Researcher: The target is a PRD domain-containing protein from Propionibacteriales, possibly just one domain of it: MSASRFVTHLRYVFARIDRRVQIDDTPHALVHSISETYPDEMATAQRIAYLVQVGLRASITGDETAFVALHVARLVKDVRGLERQPGHGGRAEGRT

The starting minibinder is: MSKKSLVSDKKLKKFVKAVAKNYDRIYKKVKGALEKDDLEKIARIFNKEFEKIVDELGIDLDDEDAKAQLYIAFLIAFFVLDLIGKK

Predicted complex (target, then binder):
């Protein structure tokens, strides 16, 4: 797992949630399209949204949940790409 | 007192790696609740495991914004690994 790429995706998620502007008129078509294309990732993002609400008392809108689902899907693909290279493991060189 | 407390990239990388290292232990504890979709039980188990990792890394949670960032990082890291393990 590339920690640097993972943190990059986390920063995008943090920036989205930090805006705190909830637009309840988020297009249902976007959420529906993501659910059709990435059903496992969308279900996962919905769990994450509920757990954030319960654990942090913070709300995540449907648009932010769909945004999380896209990043989860991208991260899964990135990690699966690394699994196809069995000689590439375990060397974590920290950047200074 | 000081600026808004944001978790550094270095701390986030260390934290994500620690979640990955502990994934199997966390999964074994939470798998029953995951199978039942028992969100309250999942949250209780995840809170305990989250606090263990924070303590092991010596991270001080100065405010709710830093805690929120790390908890979101915990959730995303865990569930990405969970999705990979299924397929």
């Amino acid at each position: 797992m590339s920690a640097s790429r993972f943190v990059t995706h986390l920063r995008y998620v943090f920036a989205r949630i930090d805006r705190r502007v909830q637009i309840d008129d988020t297009p249902h078509a976007l959420v529906h399209s993501i659910s059709e294309t990435y059903p496992d990732e969308m279900a996962t993002a919905q769990r994450i949204a509920y757990l954030v609400q319960v654990g942090l008392r913070a709300s995540i809108t449907g648009d932010e949940t769909a945004f999380v689902a896209l990043h989860v899907a991208r991260l899964v693909k990135d990690v699966r790409g690394l699994e196809r290279q069995p000689g590439h493991g375990g060397r974590a060189e920290g950047r200074t | 007192m000081s600026k808004k407390s944001l978790v550094s990239d270095k701390k986030l990388k260390k934290f994500v790696k620690a979640v990955a290292k502990n994934y199997d232990r966390i999964y074994k504890k939470v798998k029953g609740a995951l199978e039942k979709d028992d969100l309250e039980k999942i949250a209780r188990i995840f809170n305990k495991e989250f606090e263990k990792i924070v303590d092991e890394l010596g991270i001080d949670l100065d405010d709710e914004d830093a805690k929120a960032q790390l908890y979101i990082a915990f959730l995303i890291a865990f569930f990405v690994l969970d999705l990979i393990g299924k397929k």

Where does it sit?

Modeller: Every structure and effect here comes from a computational prediction, with nothing measured. The site is a mostly helical, hydrophobic surface including target F6, L10, F14, I48, L51 and V72, bordered by charged R11, E41 and R47. The binder lays its third helix across it, flanked by the other two.

Researcher: What happens with the binder substitutions K13E and Y71W?

Modeller: They are predicted to be neutral. In helix 1, E13 still touches target A3, S4 and V7 but loses lysine's hydrogen bond to S4. In helix 3, W71 stays against target L56 and adds a hydrogen bond to the L51 backbone. The starting design remains the running best.

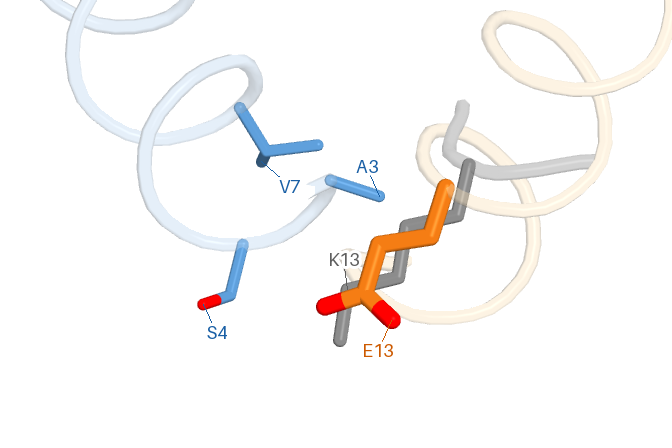
K13E beside target A3, S4 and V7, with the old side chain gray, the new one orange and target residues blue. Throughout, dashed lines are the polar contacts of just the one model drawn; the text follows the consensus of the predictions, so the two can differ.

Researcher: What about L12F, K13Y and L83E?

Modeller: Predicted affinity decreases. F12 reaches further across the target's first helix, but Y13 retains only target V7. E83, near the end of helix 3, hydrogen-bonds to target T44 yet puts a negative charge beside E41, where leucine packed. Repulsion may contribute.

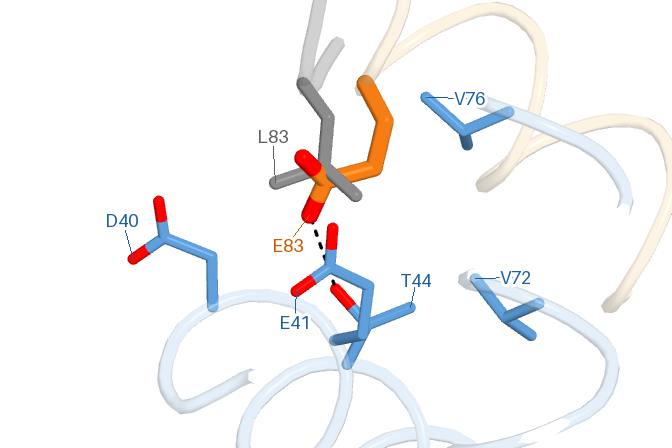
L83E with target D40, E41, T44, V72 and V76.

Researcher: And Y71M, I76A, A77T and F79I, all in helix 3?

Modeller: This is a far poorer predicted binder, with no reliable placement on the target. I76 had covered target F6, L10 and V13, and F79 had covered T44, R47, I48 and L51. Shrinking both plausibly removes much buried surface, though the substitutions at 71 and 77 could also matter.

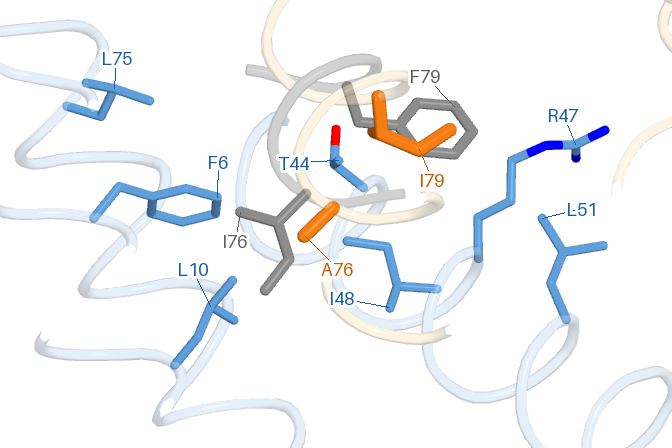
F79I and I76A with target F6, L10, T44, R47, I48, L51 and L75.

Researcher: How do L39K and A73L fare?

Modeller: They are predicted to be deleterious. K39, in helix 2, keeps the contact with target Y50, and L73 adds target F6 to L10, while binder L12 loses target F14. The contacts give no clear cause; a charge beside a hydrophobic patch and crowding at 73 are both possible.

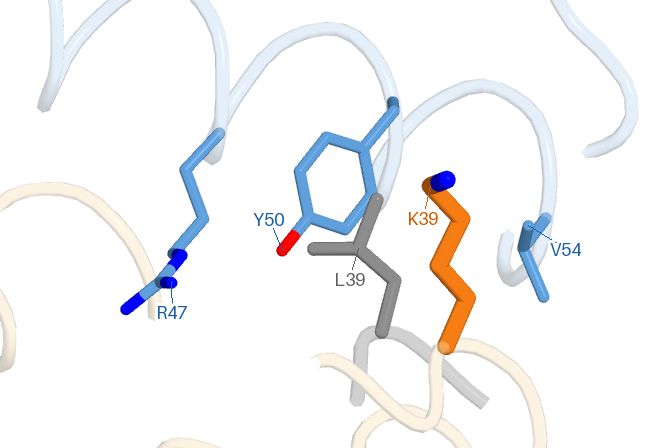
L39K with target R47, Y50 and V54.

Researcher: Suppose Y71W comes with V30T and I42V?

Modeller: Predicted affinity is about unchanged. T30, like valine, makes no lasting target contact, and the smaller V42 still reaches target L51. W71 again hydrogen-bonds to the L51 backbone, without evident benefit.

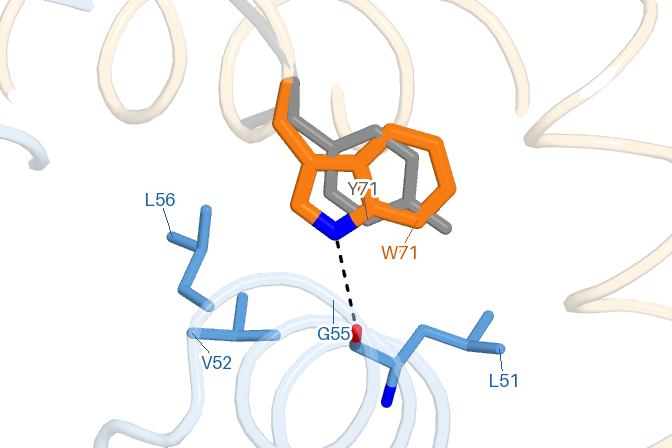
Y71W with target L51, V52, G55 and L56.

Researcher: What do F79Y and L81Q do?

Modeller: The pair is predicted to be neutral. Y79 keeps an aromatic ring against target T44, I48 and L51, though it loses R47. Q81 gives up leucine's contact with target M1, suggesting that contact matters little.

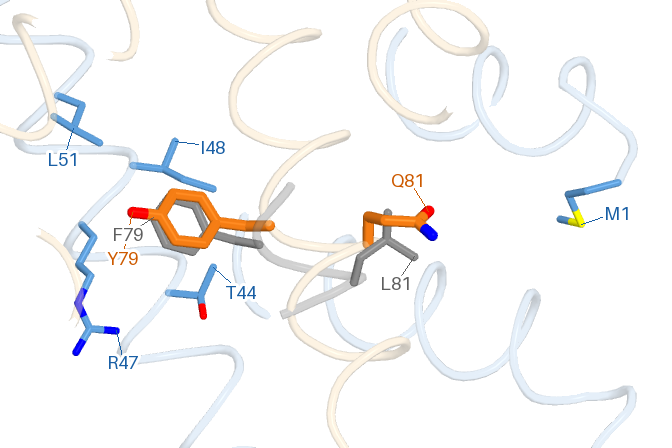
F79Y and L81Q with target M1, T44, R47, I48 and L51.

Researcher: And I42M with L75M?

Modeller: Predicted affinity holds steady. M42 adds target R47 to L51, and M75 lies on target I48 and L51 as leucine did. Flexible, nonpolar methionine seems an adequate stand-in at both positions.

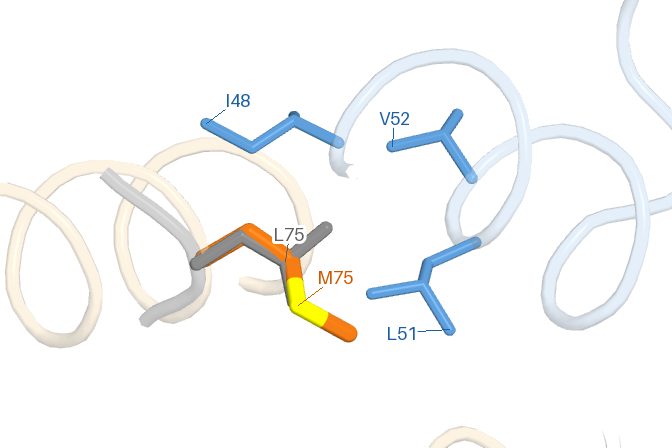
L75M with target I48, L51 and V52.

Researcher: How about V7N, D9V and L39F?

Modeller: The design is neither a better nor a poorer predicted binder. Position 7 loses its backbone hydrogen bond to target R11, and V9 trades a salt bridge with R11 for packing. F39 spreads from target Y50 onto R47 and L51. Gains and losses may cancel.

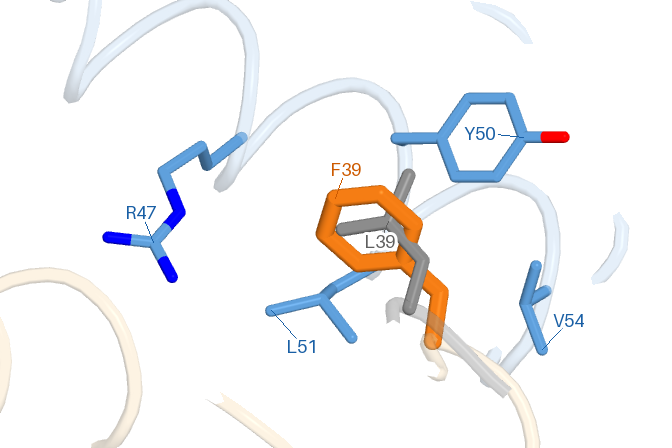
L39F with target R47, Y50, L51 and V54.

Researcher: What comes of L39I, A43Y and I76M?

Modeller: Predicted affinity increases, making this the running best. I39 stays on target Y50. In helix 2, alanine 43 only grazed the target, whereas tyrosine lies against V54 and G55. M76 keeps target F6 and L10 and exchanges V13 for V72, while binder Y71 gains a hydrogen bond to the target L51 backbone. Fuller coverage may explain the gain, but no single substitution can take the credit.

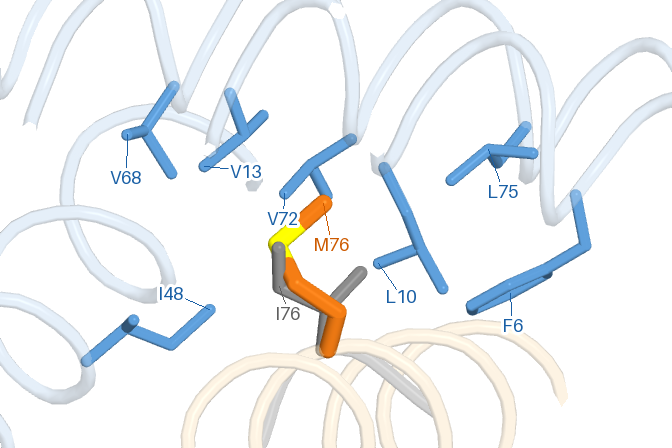
I76M with target F6, L10, V13, I48, V68, V72 and L75.

Researcher: On that design, what about L75F, A77T, L81I and L83K?

Modeller: They are predicted to destabilize the complex greatly. F75 shifts from target I48 toward V52, and binder Y71 loses its hydrogen bond. T77 brings a hydroxyl against target F6, I81 loses target M1, and K83 keeps target E41 and V76 but loses D40. Extra bulk at 75 and polarity in hydrophobic positions are plausible causes.

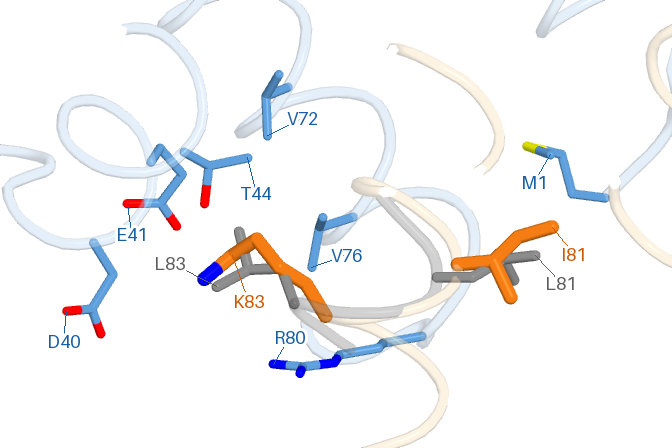
L83K and L81I with target M1, D40, E41, T44, V72, V76 and R80.

Researcher: And K3P with I84A?

Modeller: This is a better predicted binder and becomes the running best. P3, in the opening loop, drops lysine's faint contact with target D18. A84 loses target V76, keeps V79 and gains a backbone hydrogen bond to R80, while binder M76 reaches target V13. A smaller side chain may let the end of helix 3 settle closer, though proline could contribute too.

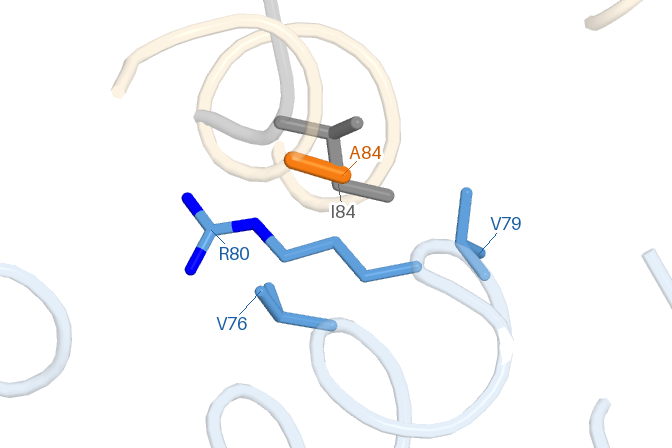
I84A with target V76, V79 and R80.

Researcher: What is the effect of K13R and F79I?

Modeller: Predicted affinity decreases sharply. R13 keeps its packing but loses the hydrogen bond to target S4, a loss tolerated in the K13E design. I79 retains target T44 and I48 but no longer reaches R47 or L51. That points toward the missing ring, without isolating it.

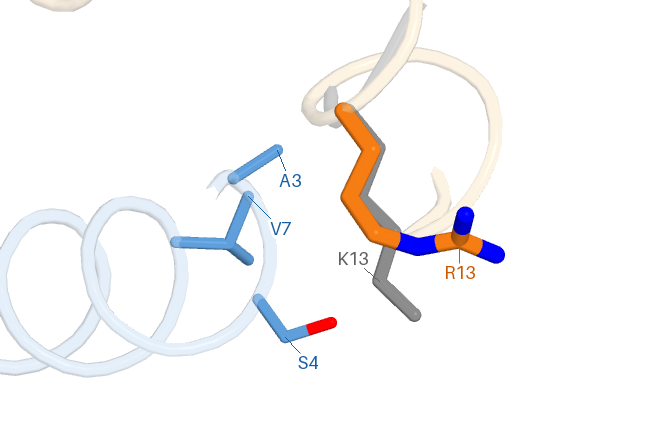
K13R with target A3, S4 and V7.

Researcher: What about S8D, A68G, A73G and K86Q?

Modeller: Together they are predicted to be neutral. The glycines in helix 3 loosen alanine's contacts with target L56 and L10, apparently at little cost. In the loops, D8 only brushes target R11, as serine did, and Q86 preserves a backbone hydrogen bond to target R80.

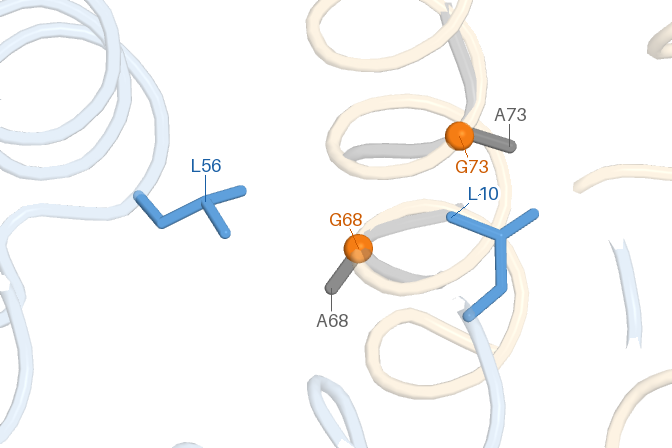
A73G and A68G with target L10 and L56.

Researcher: And D37N with E40K?

Modeller: Predicted affinity hardly moves. In the loop before helix 2, N37 replaces the salt bridge to target R47 with a hydrogen bond, so the charge seems dispensable. K40 loses only a marginal contact with target V54.

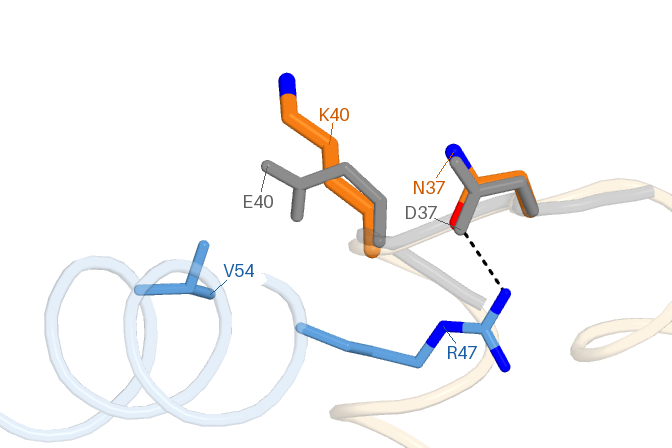
D37N and E40K with target R47 and V54.

Researcher: How do D37Q and M76Y compare?

Modeller: They give a poorer predicted binder. Q37 scarcely reaches target R47, and binder L34 loses it too. Y76 adds target I48, V68 and L75 to methionine's partners, but its rigid ring and hydroxyl may fit poorly among these nonpolar residues. Either substitution could be responsible.

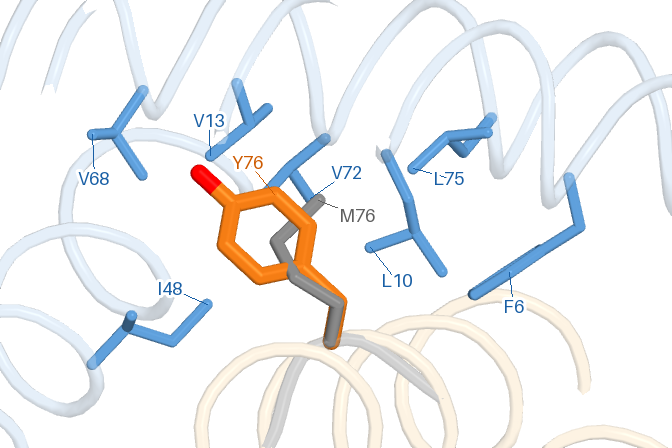
M76Y with target F6, L10, V13, I48, V68, V72 and L75.

Researcher: What do V7R and K86R do?

Modeller: They are predicted to be neutral. These loop positions lose their backbone hydrogen bonds to target R11 and R80, respectively, and R86 approaches the like-charged target R47. Exposure to water may soften these changes.

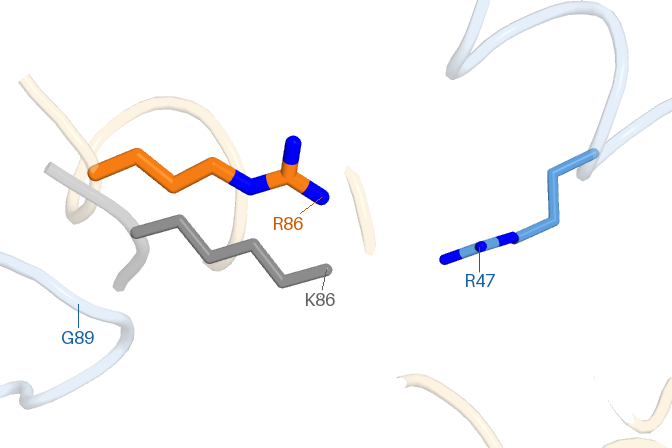
K86R with target R47 and G89.

Researcher: And K4M, I39L, F46L and A77V?

Modeller: They are predicted to stabilize the complex, giving a new running best. M4 grazes target R20, L39 restores the original residue against target Y50, and L46 in helix 2 mostly withdraws from target L51, which binder Y43 now touches. V77 offers target F6 more nonpolar surface than alanine, without threonine's hydroxyl. That may help, but the contacts do not single out a cause.

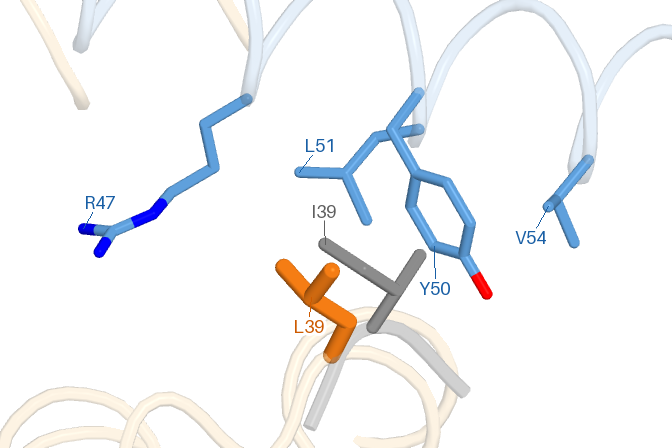
I39L with target R47, Y50, L51 and V54.

Researcher: What happens with M76K, F79M, A84S and K86P?

Modeller: They are predicted to be strongly deleterious, and the binder's position becomes uncertain. Lysine would put a charge where M76 meets target L10 and V72, and M79 removes the ring lying on target L51. These seem likelier causes than the substitutions near target V79 and R80, though that is inference.

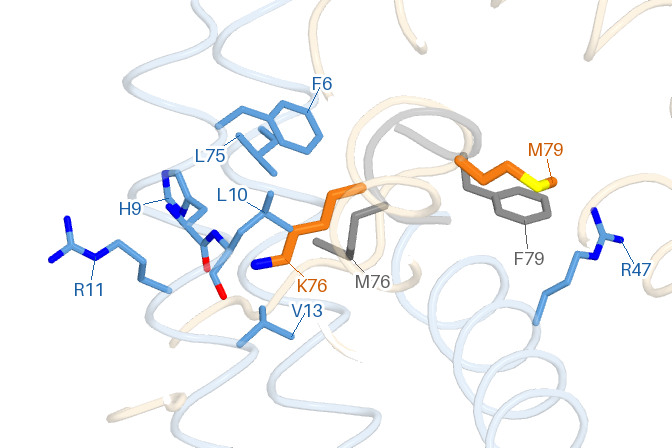
M76K and F79M, laid onto the earlier design's pose, with target F6, H9, L10, R11, V13, R47 and L75.

Researcher: Which design is best overall?

Modeller: The one carrying K3P, K4M, A43Y, F46L, I76M, A77V and I84A. It is a far better predicted binder than the start, with a confidently modelled interface: MSPMSLVSDKKLKKFVKAVAKNYDRIYKKVKGALEKDDLEKIYRILNKEFEKIVDELGIDLDDEDAKAQLYIAFLMVFFVLDLAGKK

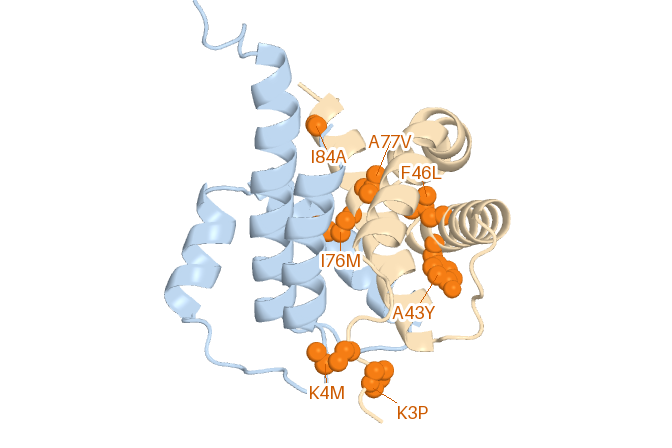
The final complex, target pale blue and binder pale orange, with side chains that differ from the start as orange spheres.

Researcher: So what does this target want?

Modeller: The predictions favor a hydrophobic face on binder helix 3, although grouped substitutions leave individual contributions uncertain. They favor phenylalanine or tyrosine at 79 against target I48 and L51, leucine or methionine at 75, and methionine at 76 against target L10 and V72. Valine at 77 suits target F6, as does the unchanged V80. Leucine at 83 and alanine at 84 complete that face.

Alongside it, they favor tyrosine at 43 over target V54 and G55, an aromatic residue at 71, a nonpolar one at 39, and aspartate or asparagine at 37 facing target R47. The terminal loops appear tolerant.

The features to avoid, each seen in poorer predicted binders, are a charge at 39, 76 or 83, alanine or tyrosine at 76, threonine at 77, extra bulk at 73 or 75, and loss of the ring at 79.